Single mutations in a nanobody against a DUF3240 family protein

The target is a DUF3240 family protein from Alphaproteobacteria, and the sequence used may be one domain of it. The site spans a helix, the end of a second helix with its adjoining loop, and the edge of a strand.

Target sequence: MGAALCKLTLIYPPASEESLLAVIDELEPALPGFTTLKCDGHGAGFAHASPSERVRGRAERRCLMTVLPEAQAQTLLLTIKQEAPIPSLMYWIEPVNAAGRLQ

Starting nanobody: QVQLVESGGGVVQTGDSLMLSCTVSGHTSNIFAMGWFRQTPRKQREFVAAIDSKTDFTIYGNSVKGRFTVSRDNAKNMVYLRMNSLKPEDTAVYFCAVLVRRPGRKLRLGQYDYWGQGTQVTVSS

In silico complex, binder last:
């Protein structure tokens, strides 16, 4: 049963990454792979930011990206919501035309 | 065991609305999420919508976002799919499904544990 692929992107506070990765480690099947980045978030949603982050108007964040079938992305979001509630977690999903390993 | 029975399917015209219902019975205490999927004979099963068991957090497939709404009634063990602005491409067999949390087992990703028999929705042009 092949399924439409999508890219799931999660943006979250660095302090929450261990909890997020613990949920990911509990999944079956395992994610085929994912990438994390260090980034700064700008704009609204600083309720859990440190005082210095609030003064600067930006917050240190981590970004996790993974490509997977859409149904799996949806299940992963529900799983994170219930198993690792992370304040200020942002997500989005993008369609993916094709993805694969070259070698 | 969990049993799922869908109802509310039928033949409608483009632009119409329809509401599907799913009765969930049996051993329901471990239900983690409830979802809707759809299938046509020539395509793979497509995710439509899901709702979690605790917070009513909802997630929609891209093709139905903005048009469909999933909801549930905890007291009646029911889950609903309201489908607005129906199009001929929404024609499919719609399945209700649940994901259960099994203590001591890994969380199943993308594989819902129990499925109904399906209800046909046909949208005429």

Every effect on binding described here is a prediction, drawn from structures that are themselves computed. Numbering is sequential along each chain. All mutations are in the binder, and each variant is compared with the reference, the best design so far.

Introducing p.Tyr112Val in CDR3 is predicted to lower binding. The tyrosine only grazes target Thr75 and Leu78, and valine keeps no steady contact. The ring may help support the loop, since its direct contacts seem too light to explain the loss.

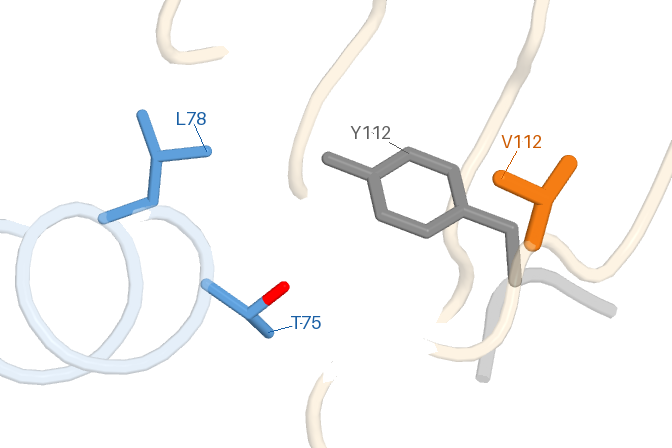
Close-up of p.Tyr112Val with target Thr75 and Leu78, showing the old side chain in gray, the new one in orange and target residues in blue. The close-ups each come from a single predicted structure, whose polar contacts are dashed; the text goes by what most predictions agree on, which may be fewer bonds.

Effect on affinity of p.Thr55Ile, in CDR2: essentially none expected. Both side chains lie against target Lys81. Nearby, binder Asp52 gains a hydrogen bond to target Gln82 while binder Phe32 loses one. Extra hydrophobic bulk appears to add little here, and Thr55 stays.

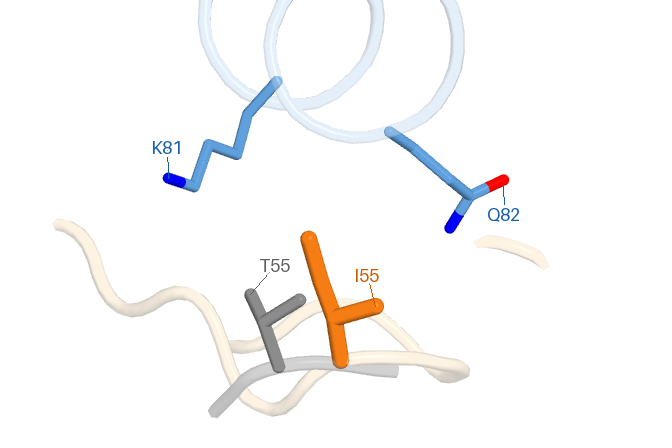
Position 55 in p.Thr55Ile, with target Lys81 and Gln82.

The prediction for p.Gly110Arg, in CDR3, is impaired binding. The glycine backbone hydrogen-bonds to target Thr75, whereas the arginine variant cannot be placed reliably on the target. Crowding by the long side chain is plausible, though there are no dependable contacts to confirm it.

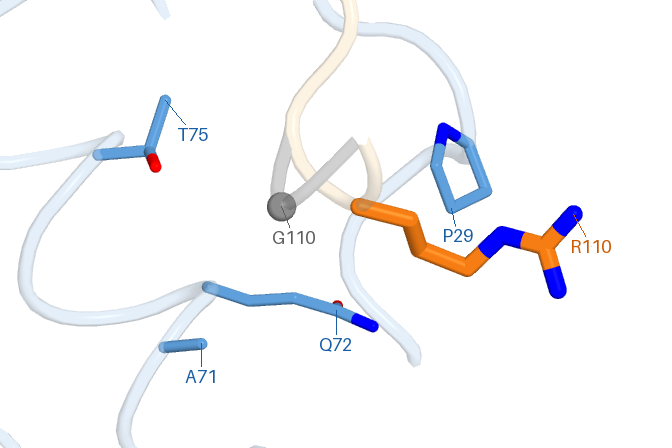
The p.Gly110Arg mutation, with target Pro29, Ala71, Gln72 and Thr75.

With p.Leu109Gly in CDR3, computed affinity holds about steady. Leucine rests against target Leu27, Gln72, Thr75 and Leu76. Glycine gives all of that up but keeps the backbone hydrogen bond to target Glu28. A new salt bridge from binder Arg101 to target Glu26 may offset part of the loss. Leu109 is retained.

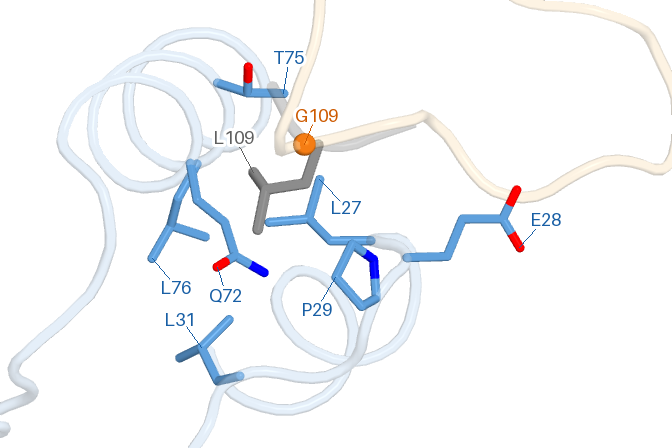
Close-up of p.Leu109Gly, with target Leu27, Glu28, Gln72, Thr75 and Leu76.

The p.Leu109Phe variant looks, in the model, like neither a better nor a worse binder than the reference. The ring preserves the leucine's contacts and reaches further, to target Leu31 and Leu68. There seems to be room for it, but filling that room brings no clear benefit.

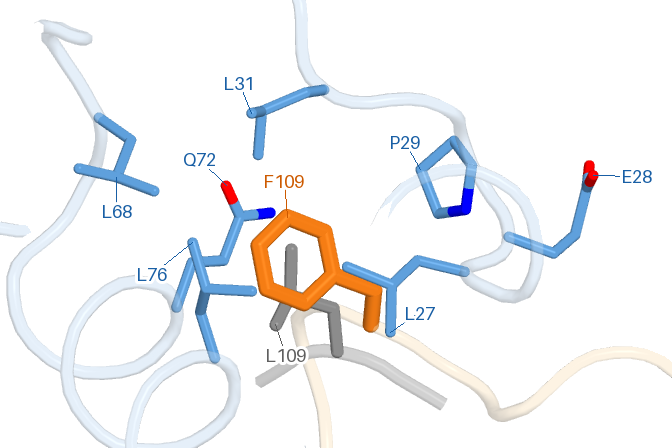
The p.Leu109Phe mutation among target Leu27, Leu31, Leu68, Gln72 and Leu76.

According to the structural model, p.Leu109Glu decreases binding. The backbone bond to target Glu28 survives, but the side chain touches only target Gln72. Since glycine is tolerated, lost packing is an unlikely explanation by itself. More probably, a negative charge is unwelcome beside a leucine-lined patch and the acidic Glu28.

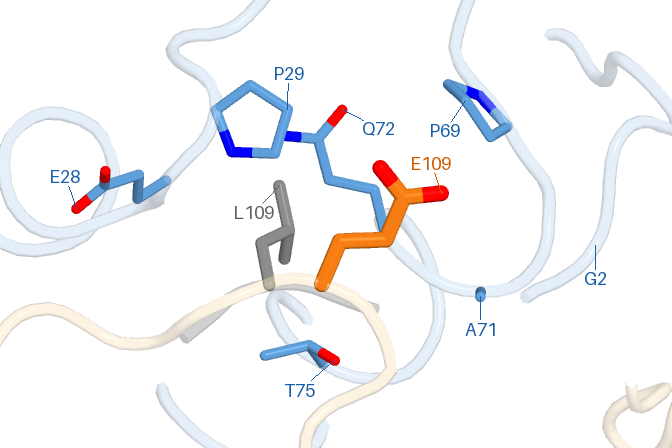
Position 109 in p.Leu109Glu, with target Glu28, Pro29, Gln72 and Thr75.

Introducing p.Leu109Ile is expected to leave binding roughly intact. Isoleucine keeps the backbone bond and the packing on target Leu27, Gln72 and Thr75, losing Leu76. The exact shape of the hydrophobic side chain seems to matter little, and the starting design remains the reference.

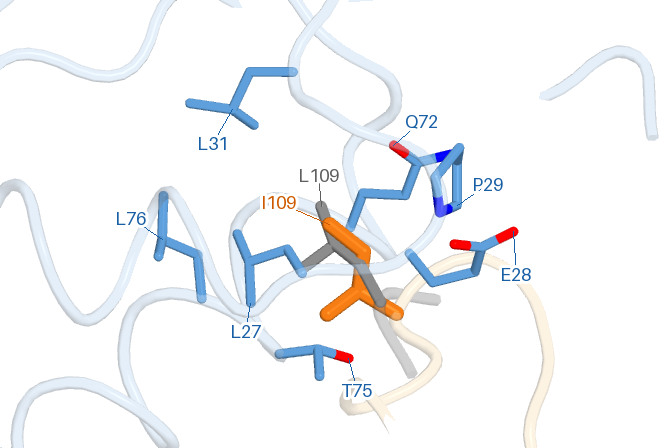
Close-up of p.Leu109Ile, with target Leu27, Gln72, Thr75 and Leu76.

Predicted effect on affinity of p.Asp52Thr, in CDR2: beneficial. Aspartate lies against target Gln82, while threonine meets Lys81. Binder Ala33 and Ala50 now pack on target Leu78, and binder Phe57 reaches Leu77, although binder Phe32 loses its hydrogen bond to Gln82. The neutral side chain may let this face settle onto the helix's leucines. This variant becomes the reference.

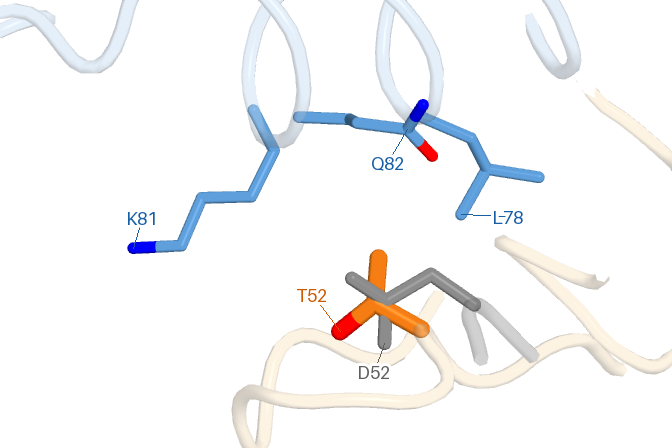
The p.Asp52Thr mutation, with target Leu78, Lys81 and Gln82.

The model's output for p.Leu107Phe, in CDR3, is improved binding. Leucine forms backbone hydrogen bonds with target Glu26 and Glu28 and packs against Glu26, Leu27, Thr79 and Glu83. Phenylalanine keeps all of these and adds Val23, probably filling the space between the two helices more completely. The reference now carries Thr52 and Phe107.

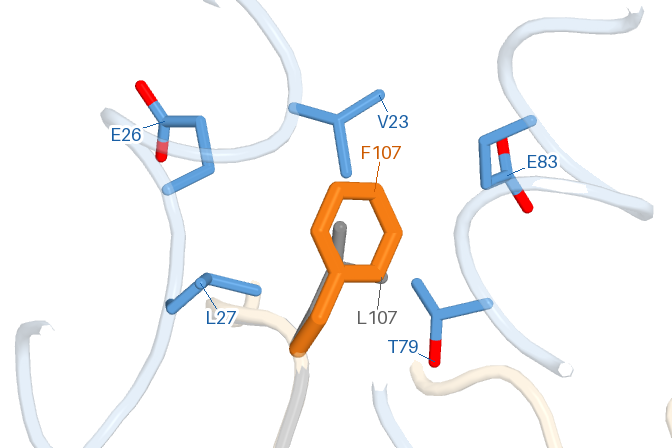
Position 107 in p.Leu107Phe, with target Val23, Glu26, Leu27, Thr79 and Glu83.

When CDR2 is modified through p.Phe57Thr, predicted affinity falls. The ring covers target Leu77, Leu78, Lys81 and Tyr91, whereas threonine reaches only Lys81 and Gln82. Binder Phe32 and Ala33 also come away from Leu78. A new hydrogen bond from binder Thr52 to Gln82 apparently cannot replace this hydrophobic packing.

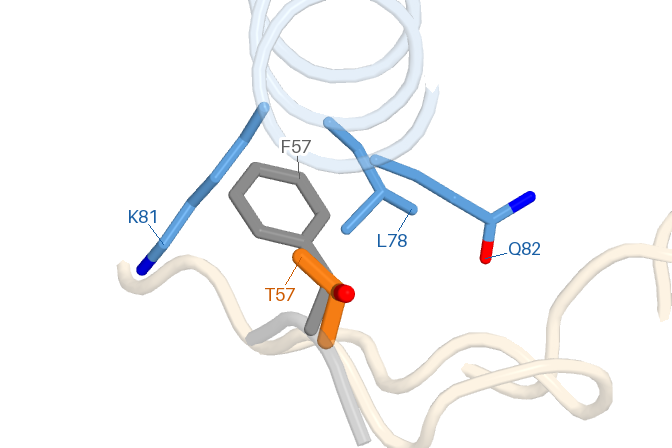
Close-up of p.Phe57Thr with target Leu78, Lys81 and Gln82, the old binder laid onto the new pose.

The p.Leu99Ser variant, altered in CDR3, is modelled as a worse binder than the reference. Leucine packs against target Thr75 and Leu78, and serine makes no lasting contact. The small polar group likely leaves a gap over the helix, for which new hydrogen bonds between binder Thr55 and target Gln82 do not compensate.

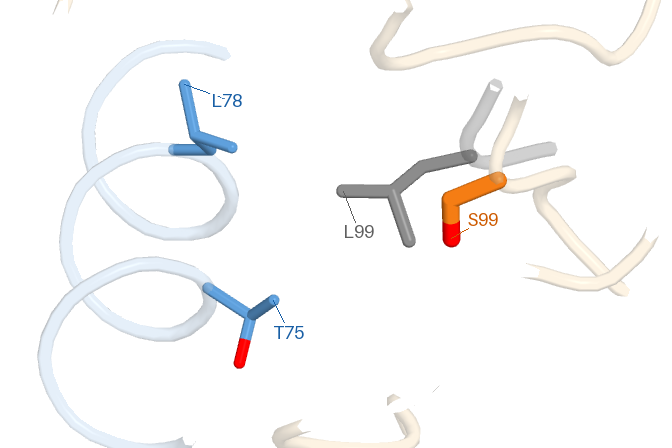
The p.Leu99Ser mutation, with target Thr75 and Leu78.

In the structural model, p.Gly110Leu decreases binding sharply. Leucine touches target Pro29 and Gln72, but the backbone bond to Thr75 is gone. Binder Leu99 also loses Thr75, and binder Phe32 loses Leu78. This suggests that a side chain here props the binder away from the helix.

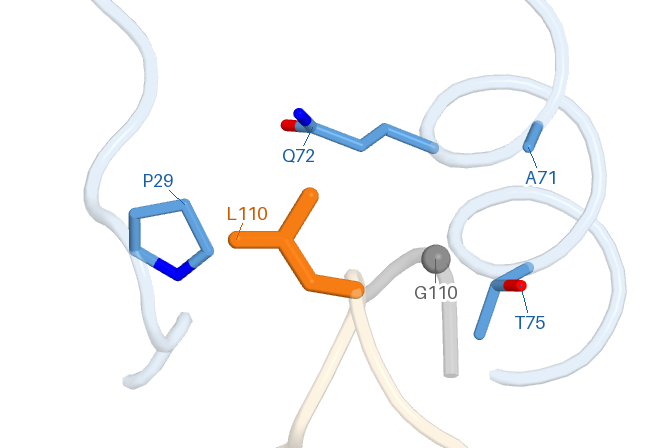
Position 110 in p.Gly110Leu, with target Pro29, Ala71, Gln72 and Thr75.

Introducing p.Leu109Val should leave predicted binding about where it is. Valine loses target Leu27 but retains Gln72, Thr75, Leu76 and the backbone bond to Glu28. The result fits the tolerance of this position for the other uncharged residues tried, and leucine stays.

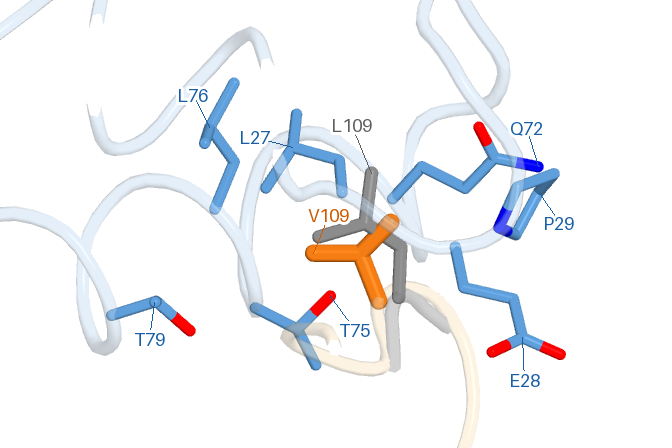
Close-up of p.Leu109Val, with target Leu27, Glu28, Gln72, Thr75 and Leu76.

Expected effect on affinity of p.Phe57Gln: detrimental. Like threonine, glutamine contacts target Lys81 and Gln82 and abandons Leu77, Leu78 and Tyr91. Binder Phe32, Ala33 and Ala50 all lose Leu78, while binder Thr52 and Thr55 gain hydrogen bonds to Gln82. Both polar replacements thus point to the ring as a support for the surrounding packing.

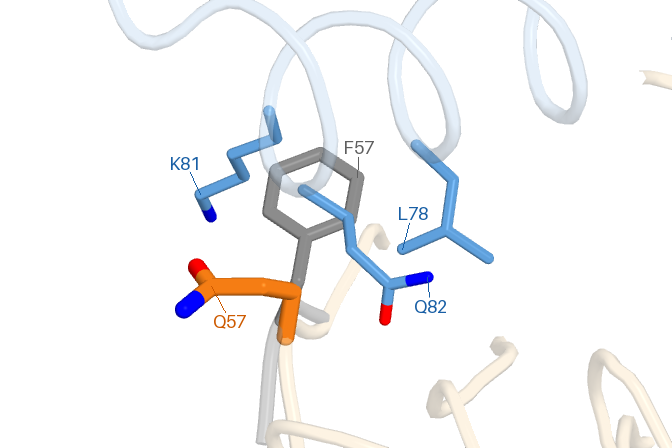
The p.Phe57Gln mutation with target Leu78, Lys81 and Gln82, the old binder laid onto the new pose.

For p.Ile59Pro, in CDR2, the model gives severely impaired binding. Isoleucine sits against target Gln74, Leu77 and Leu78, and proline loses Leu77. Other contacts go too: binder Thr52 with Lys81, Leu99 with Thr75, and Phe107 with Leu27. Proline lacks an amide hydrogen and restricts the backbone, so it may distort this segment and shift the whole interface.

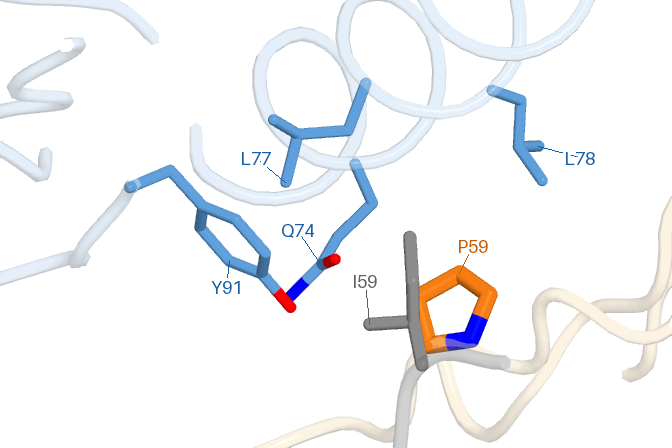
Position 59 in p.Ile59Pro, with target Gln74, Leu77, Leu78 and Tyr91.

With p.Thr52Asp, which restores the original residue, modelled affinity barely moves. Aspartate now rests on target Lys81 as threonine does, though binder Ala50 loses Leu78 and binder Phe57 loses Leu77. The contacts do not explain why the earlier gain is not reversed. Threonine is kept, but its advantage may be modest or depend on whether Phe107 is present.

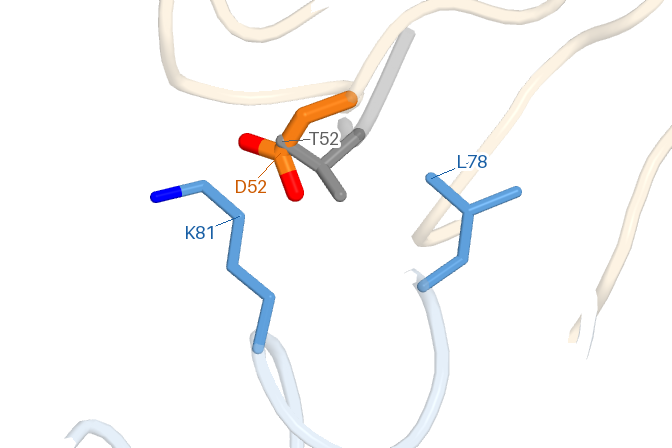
Close-up of p.Thr52Asp, with target Leu78 and Lys81.

The p.Thr58Arg variant, altered in CDR2, looks much like the reference in predicted binding. Threonine merely brushes target Tyr91, and arginine finds no stable partner. This side chain probably faces solvent, where a large charged group costs little. Thr58 remains.

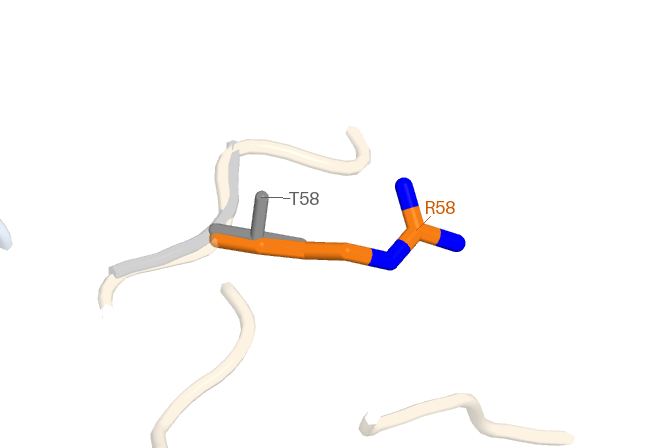
The p.Thr58Arg mutation, with no target residue near enough to be drawn.

According to the modelled complex, p.Gly110Ser decreases binding. Serine hydrogen-bonds to target Gln72, but the backbone bond to Thr75 disappears. As with leucine here, binder Phe32 loses Leu78 and binder Leu99 loses Thr75. Even a small side chain seems to disturb the close approach or backbone shape that glycine allows.

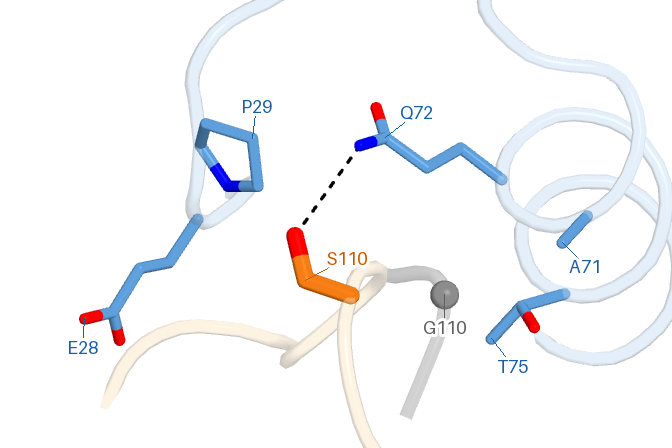
Position 110 in p.Gly110Ser, with target Glu28, Pro29, Gln72 and Thr75.

The best design overall carries p.Asp52Thr and p.Leu107Phe. It is predicted to bind far better than the starting nanobody, with moderate confidence in the modelled interface.

Final sequence: QVQLVESGGGVVQTGDSLMLSCTVSGHTSNIFAMGWFRQTPRKQREFVAAITSKTDFTIYGNSVKGRFTVSRDNAKNMVYLRMNSLKPEDTAVYFCAVLVRRPGRKFRLGQYDYWGQGTQVTVSS

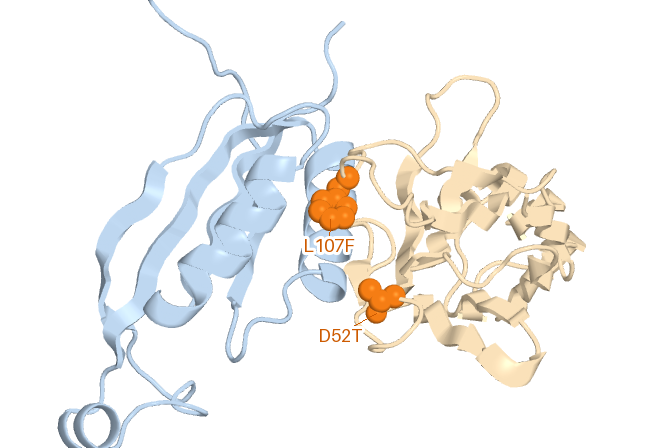
The whole final complex, with the target in pale blue, the binder in pale orange and the side chains that differ from the start as orange spheres.

Against this target, the predictions favor hydrophobic cover over the helix face formed by Gln74, Thr75, Leu77, Leu78 and Lys81. Binder Phe57, Ile59 and Leu99 supply it, joined by Phe32, Ala33 and Ala50 around Leu78. Threonine is a reasonable choice at 52, though its edge over aspartate is uncertain. In CDR3, the predictions favor phenylalanine at 107, reaching target Val23, and glycine at 110, bonded to Thr75, with backbone hydrogen bonds from 107 and 109 to the target's Glu26 to Glu28 stretch. Position 109 accepts glycine or hydrophobic side chains of varied size, and 55 and 58 tolerate the changes tried.

The changes to avoid, on these predictions, are a side chain at 110, an acidic residue at 109, proline at 59, polar replacements at 57 or 99, and shrinking Tyr112 to valine. New hydrogen bonds to target Gln82 do not make up for lost packing on Leu78 in these models.